The target is a GST N-terminal domain-containing protein from Comamonadaceae.

Target sequence: MIQLHHYPSTASMAPHILLEELGEPFELVLVDRMRDQQKSPDFLRLNPNGLIPVLIDGDLVLYETAAICLHLCDTRPQAGLAPALGTHERAHFYKWMAWLTNTLQATLIV

Starting binder sequence: MSEKEEILIELARQIENLIDYGINPKTERLFGRIAIALIKFAIEKLGINPSEELKKALEKLEKKVEEVEKEIKQ

Every structure and binding outcome here comes from computation, and none has been measured.

## I19Y+A42S+L46M

Is I19Y+A42S+L46M predicted to be a stronger binder than the starting design, a weaker one, or no different? About the same, so the start remains the current lead. Y19 and S42 keep the old contacts with the target's W96 and L108, respectively. M46 lets go of target V110, as do binder F41 and K45, which suggests that this edge of the interface contributes little.

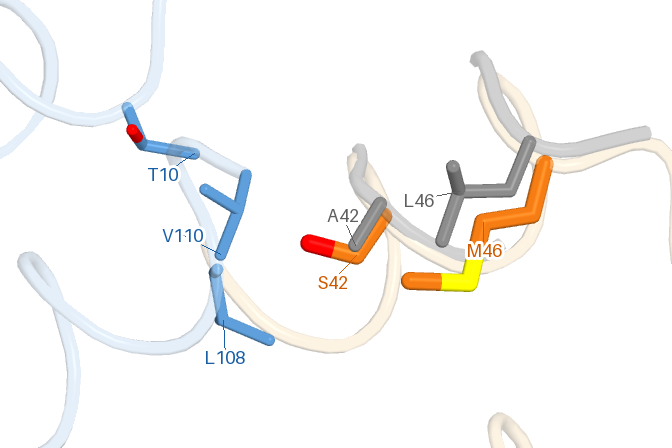
A42S and L46M near target T10, L108 and V110, with old side chains in gray, new ones in orange and target residues in blue. Here and below, any dashes link polar atoms that lie close in one sampled model; the text counts only contacts that most of the models share.

## F31V+I34L

Does predicted binding drop with F31V+I34L? Yes, steeply. Binder F31 lies against the target's F93, W96, M97 and L100, a hydrophobic patch well suited to a broad ring. Valine reaches only F93 and W96. L34 keeps isoleucine's partners and adds M97, but the binder shifts and its L11 leaves target L104, T107 and L108. Either substitution could be responsible.

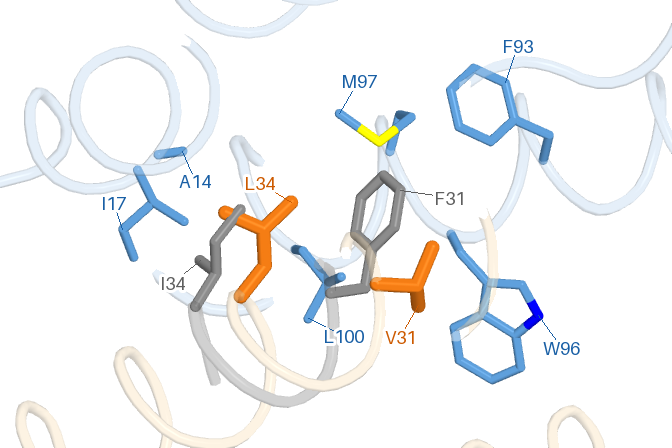
F31V and I34L with target A14, I17, F93, W96, M97 and L100.

## I15L+F31P

Is I15L+F31P harmful or helpful to the modelled complex? Very harmful. L15 keeps target W96 but loses W99. P31 retains only W96, and nearby binder T27 loses its hydrogen bond to the backbone of target L81. Proline lacks a backbone NH, so it may disturb the binder's second helix as well as leaving the patch uncovered.

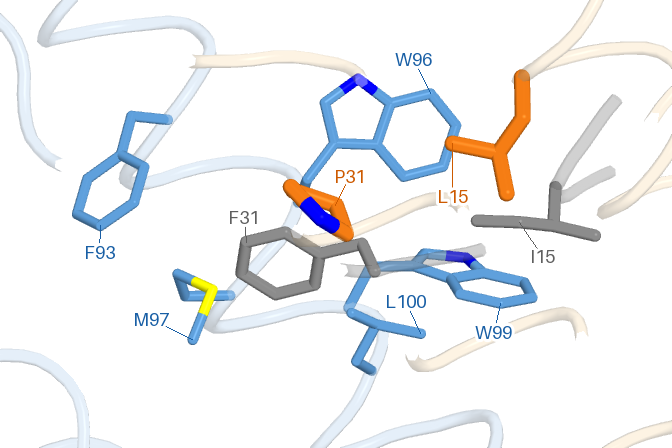
I15L and F31P with target F93, W96, M97, W99 and L100.

## E28D+A42E

Where does E28D+A42E fall in the predictions: stronger, weaker or unchanged? Essentially unchanged. The shorter D28 only grazes target W96, while E42 still meets target L108 as alanine did. A few contacts with L108 and V110 fade elsewhere. Having accepted both serine and glutamate, binder position 42 appears undemanding.

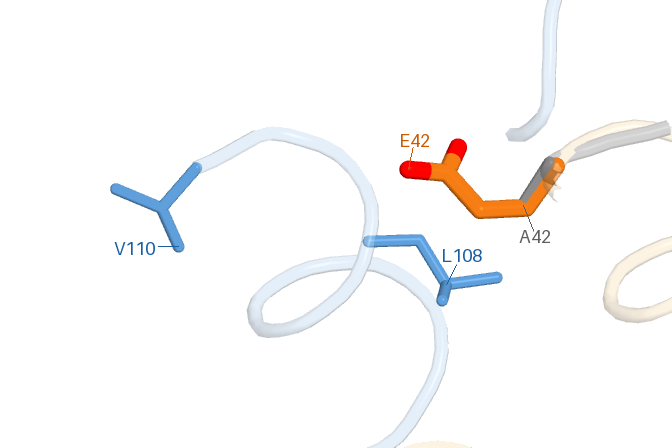
A42E beside target L108 and V110.

## L11W+I15Y

Does L11W+I15Y lower the computed affinity? Yes, it falls. L11, in the binder's first helix, fits against the target's L104, T107 and L108. Tryptophan keeps L104 but trades the others for W99, while Y15 loses W99. Two bulky rings may fit this helical surface less well than the branched side chains they replace.

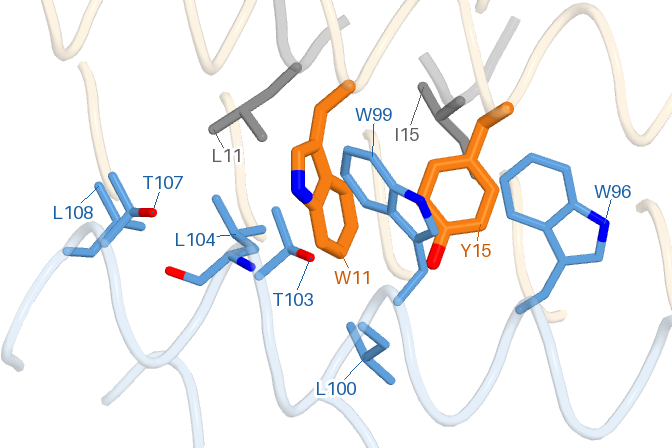
L11W and I15Y with target W96, W99, L104, T107 and L108.

## I15T+Y21E

Is I15T+Y21E expected to harm or help the complex? It helps, and this mutant becomes the current lead. Binder Y21 has no stable partner on the target, whereas glutamate forms a salt bridge with target K95. That charge pair is the likeliest source of the gain, though it is not tested alone. T15 keeps W96 and gives up W99, so losing that contact need not be costly.

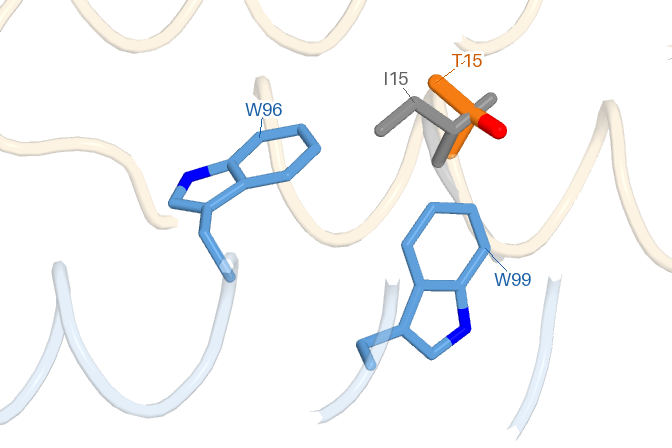
I15T beside target W96 and W99.

## T27I+L38M

Does T27I+L38M come out as a stronger, weaker or equal binder in the prediction? Stronger, and both substitutions join the current lead. At the start of the binder's second helix, I27 gives up threonine's hydrogen bond but nestles among target L81, P83, F93 and W96. Further along, flexible M38 keeps leucine's contacts with target T10, M13 and L104 and extends to A14 and L100. Both plausibly bury more nonpolar surface.

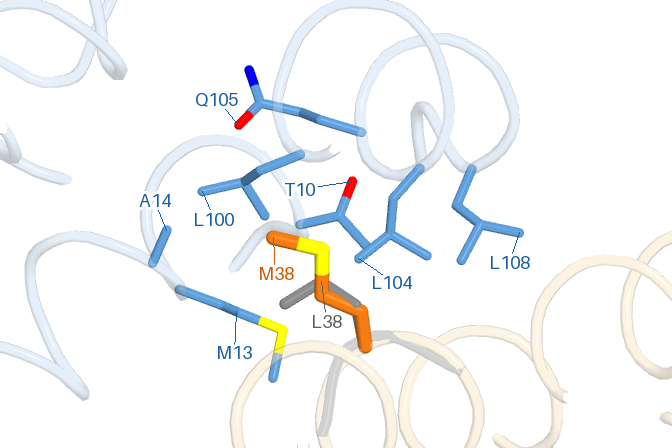
L38M among target T10, M13, A14, L100 and L104.

## E28Y+F31M+F41Y

Does modelled binding decline with E28Y+F31M+F41Y? Yes, by a wide margin. Y28 makes fuller contact with target W96, but M31 misses F93 and Y41 loses V110. Binder I27 and L30 also slip off target P83 and L81, respectively. Methionine may be a poor replacement for the ring at 31, although three simultaneous substitutions leave the cause uncertain.

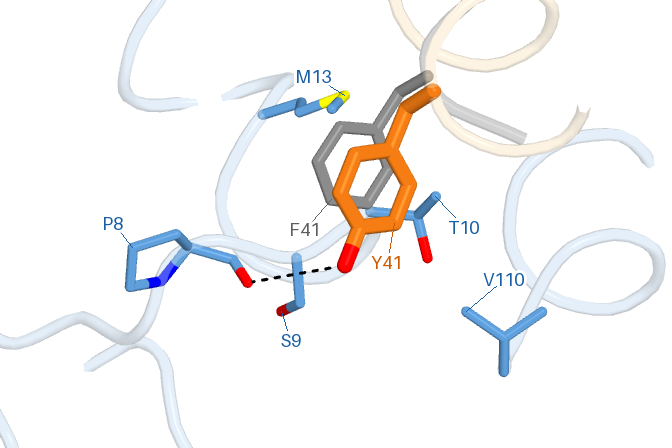
F41Y with target P8, S9, T10, M13 and V110.

## F31V+L46V

Is F31V+L46V harmful or helpful to predicted binding? Harmful. V31 loses the target's F93 and M97 while picking up W99, and V46 no longer holds V110. Several binder residues gather around target W96 without making up the difference. Since an earlier mutant loses the contact at 46 with no clear cost, suspicion falls on F31V.

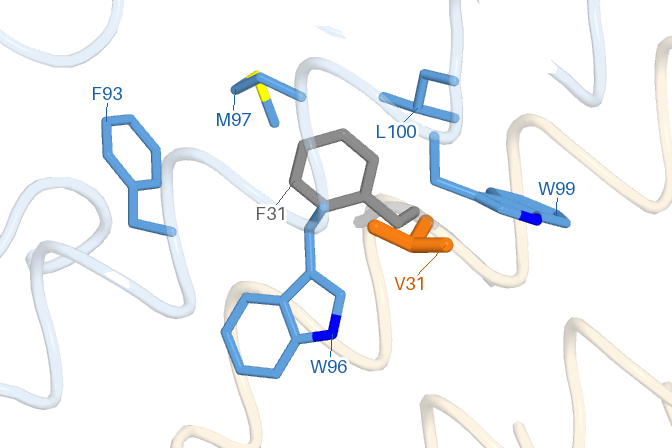
F31V with target F93, W96, M97, W99 and L100.

## I23Q+F31Y

Is the computed binding of I23Q+F31Y stronger, weaker or level? Much weaker. In the binder's loop, Q23 keeps target H92 but loses E89, and neighboring N24 loses its hydrogen bond to E89. Tyrosine adds only a hydroxyl at 31, yet both Y31 and binder I27 part from target F93. The nonpolar patch may have no place for that polar group, though the loop change could also contribute.

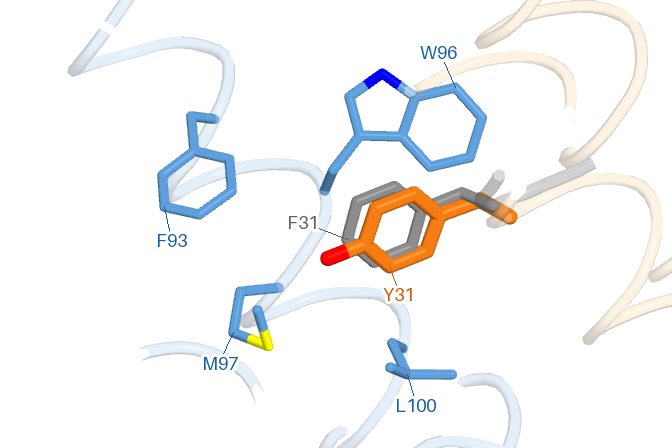
F31Y with target F93, W96, M97 and L100.

## A35Y+A37I

Does A35Y+A37I reduce the expected affinity? Yes, it drops. Both alanines only brush the target. Y35 meets target W96, W99, L100 and L104 and hydrogen-bonds to the backbone of W96, while I37 reaches target I17. However, binder F31 loses L100. The added bulk may crowd out a better fit, a reminder that more contacts need not mean a better design.

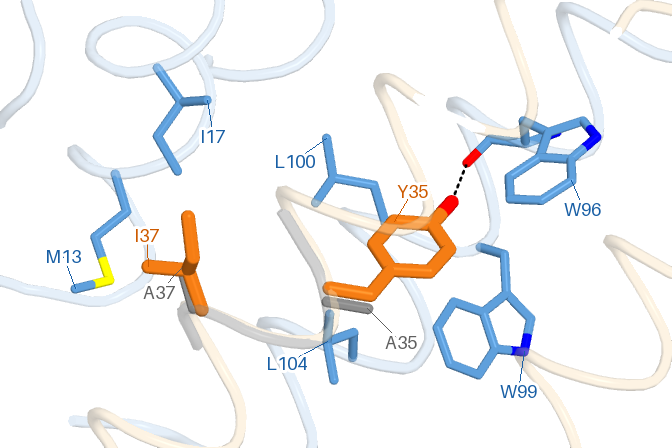
A35Y and A37I with target M13, I17, W96, W99, L100 and L104.

## L18M+R29Q+F41L

Does L18M+R29Q+F41L harm or help the predicted complex? Neither; it is roughly neutral. Binder M18 preserves leucine's contacts with target K95, W96 and W99. Q29 gives up the salt bridge to the target's E21, and L41 loses V110 while staying on S9, T10 and M13. Binder R33 still pairs with target E21, which may make R29 dispensable.

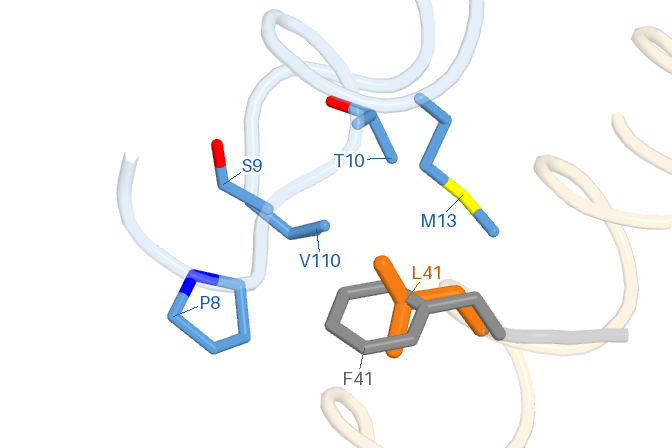
F41L with target P8, S9, T10, M13 and V110.

## R29H+R33K

Would R29H+R33K bind more strongly, more weakly or about equally in the model? About equally, so the current lead stands. H29 loses the salt bridge to target E21, but K33 maintains the one arginine makes from that position. A single positive partner seems sufficient for this glutamate.

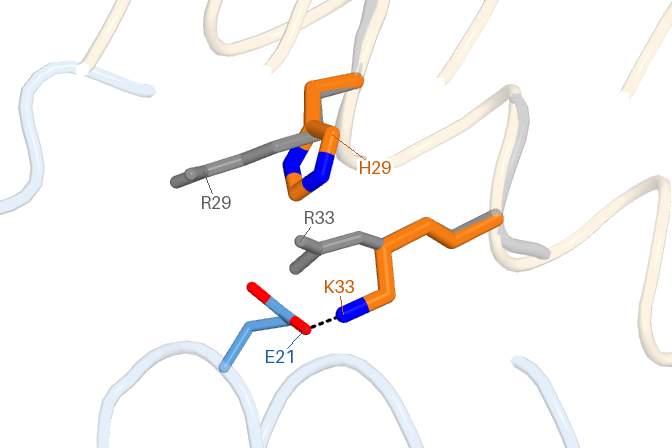
R29H and R33K beside target E21.

## I23T+E28T+K45E

Does predicted binding fall with I23T+E28T+K45E? No, it climbs, and all three substitutions enter the current lead. T23 abandons target E89 and H92, T28 skims W96 much as glutamate did, and E45 gains a contact with V110. Binder I34 and A35 also settle against target L100 and W99, respectively, while some other contacts disappear. These mixed changes do not clearly explain the gain.

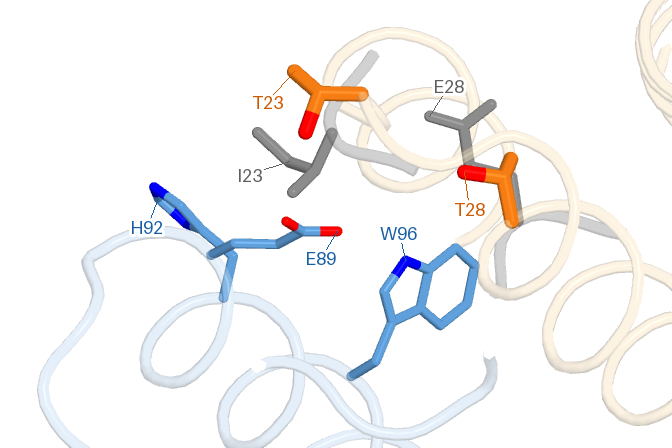
I23T and E28T with target E89, H92 and W96.

## E21L+F31A

Is E21L+F31A harmful or helpful to computed binding? Severely harmful. Leucine at binder position 21 cannot form the salt bridge with target K95. A31 touches only W96, leaving F93, M97 and L100 without the ring, and binder M38 also loses L100. Removing a charge pair and a large nonpolar side chain together probably costs on both fronts.

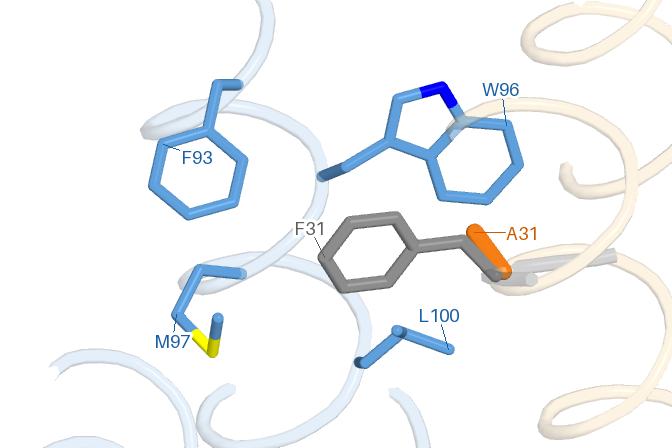
F31A with target F93, W96, M97 and L100.

## I27Y+I34F

Is I27Y+I34F a stronger, weaker or similar binder by prediction? Weaker. Y27 keeps isoleucine's partners, adds target E89 and W96, and hydrogen-bonds to the backbone of E89. F34 adds target L18. Further along the helix, however, binder A35 loses W99 and M38 loses M13 and L100. The larger rings may prop the helix away from the target.

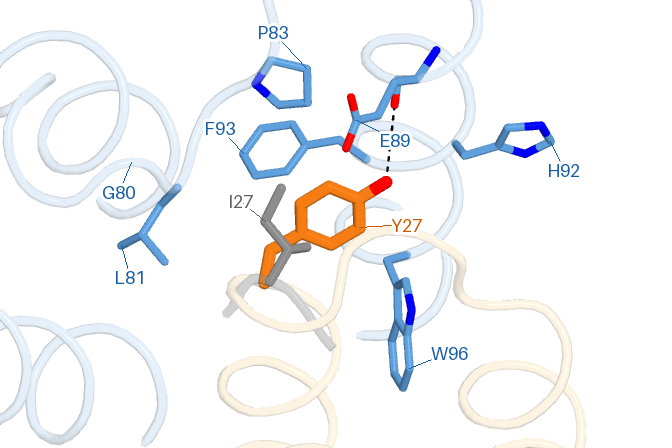
I27Y with target L81, P83, E89, F93 and W96.

## L11Y+R29K+I34R

Does modelled binding suffer with L11Y+R29K+I34R? Yes, drastically, and the binder cannot be placed reliably enough to read its new contacts. Binder I34 normally sits among the target's nonpolar A14, I17 and L100, where burying arginine's charge would be expected to be costly. Y11 may add to the trouble, while the conservative R29K, at a tolerant position, is the least likely cause.

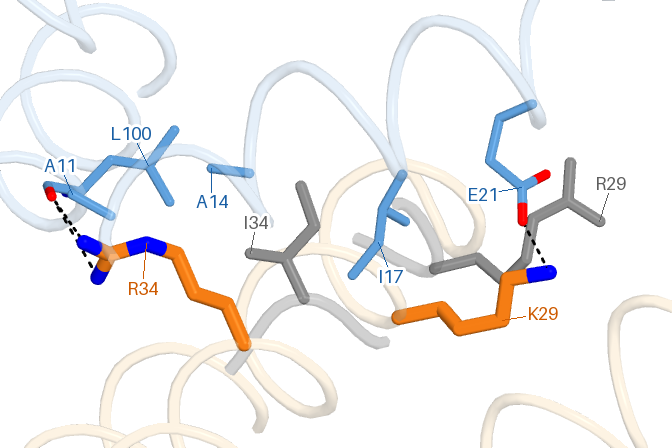
R29K and I34R with target A11, A14, I17, E21 and L100.

## L11F+E21L

Does L11F+E21L hurt or help the complex in the prediction? It hurts. F11 retains leucine's contacts with target L104, T107 and L108 and adds T103, whereas binder L21 only glances off target K95. The missing salt bridge is the simpler explanation, consistent with the earlier gain from I15T+Y21E, but a cost from the ring cannot be excluded.

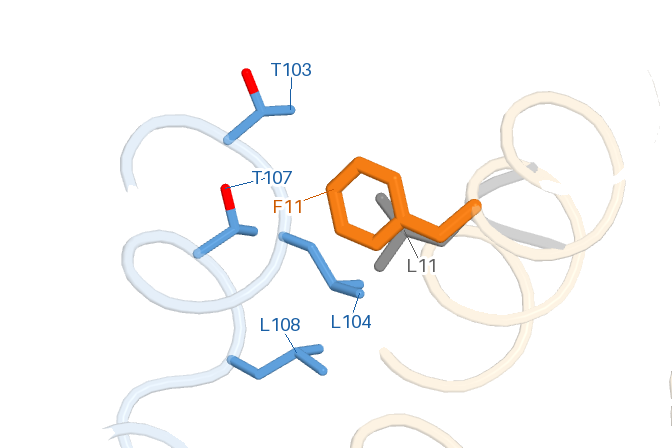
L11F with target T103, L104, T107 and L108.

## R33H+M38G

Is R33H+M38G expected to strengthen binding, weaken it or leave it alone? It weakens it. H33 loses the salt bridge with target E21. G38 has no side chain to fill methionine's place among target T10, M13, L100 and L104, and glycine also tends to destabilize helices. Since binder R29 is still available to target E21, the emptied space at 38 may matter more.

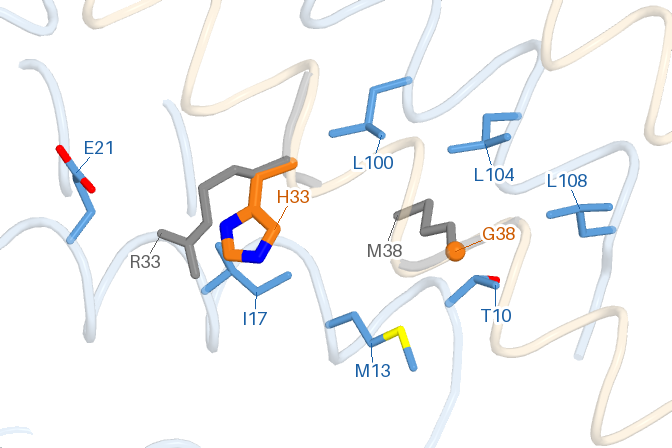
R33H and M38G with target T10, M13, I17, E21, L100 and L104.

## What the target wants

The best design carries I15T+Y21E+I23T+T27I+E28T+L38M+K45E and is predicted to bind far better than the start, with a confidently modelled interface.

Final binder sequence: MSEKEEILIELARQTENLIDEGTNPKITRLFGRIAIAMIKFAIEELGINPSEELKKALEKLEKKVEEVEKEIKQ

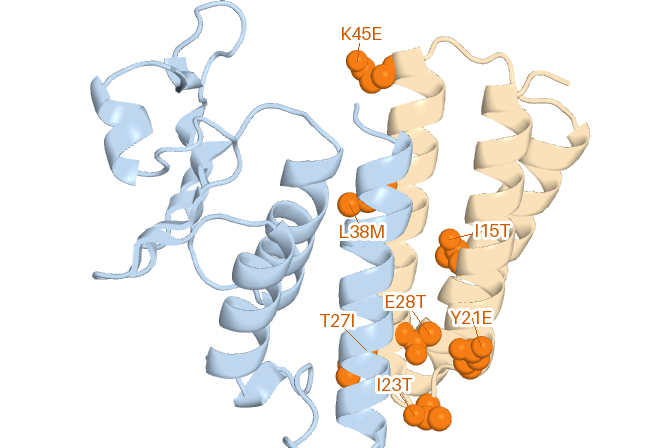
The whole final complex, with the target in pale blue, the binder in pale orange and side chains that differ from the start as orange spheres.

The predictions favor a well-fitted nonpolar face on the binder's second helix. At its center is F31, against target F93, W96, M97 and L100; every mutant that replaces it fares worse, though none changes it alone. Around it, they favor isoleucine at 27 and 34 and methionine at 38. On the first helix, leucine at 11 suits target L104, T107 and L108, while leucine or methionine at 18 covers W96 and W99.

Beside this core, the predictions favor complementary charges: glutamate at binder position 21 for target K95, and arginine or lysine at 33 for the target's own E21. Binder positions 29, 42 and 46 appear more forgiving. The changes to avoid, judging from these combined substitutions, are rings at 11, 27, 34 or 35, a charge at 34, glycine at 38, and anything but phenylalanine at 31.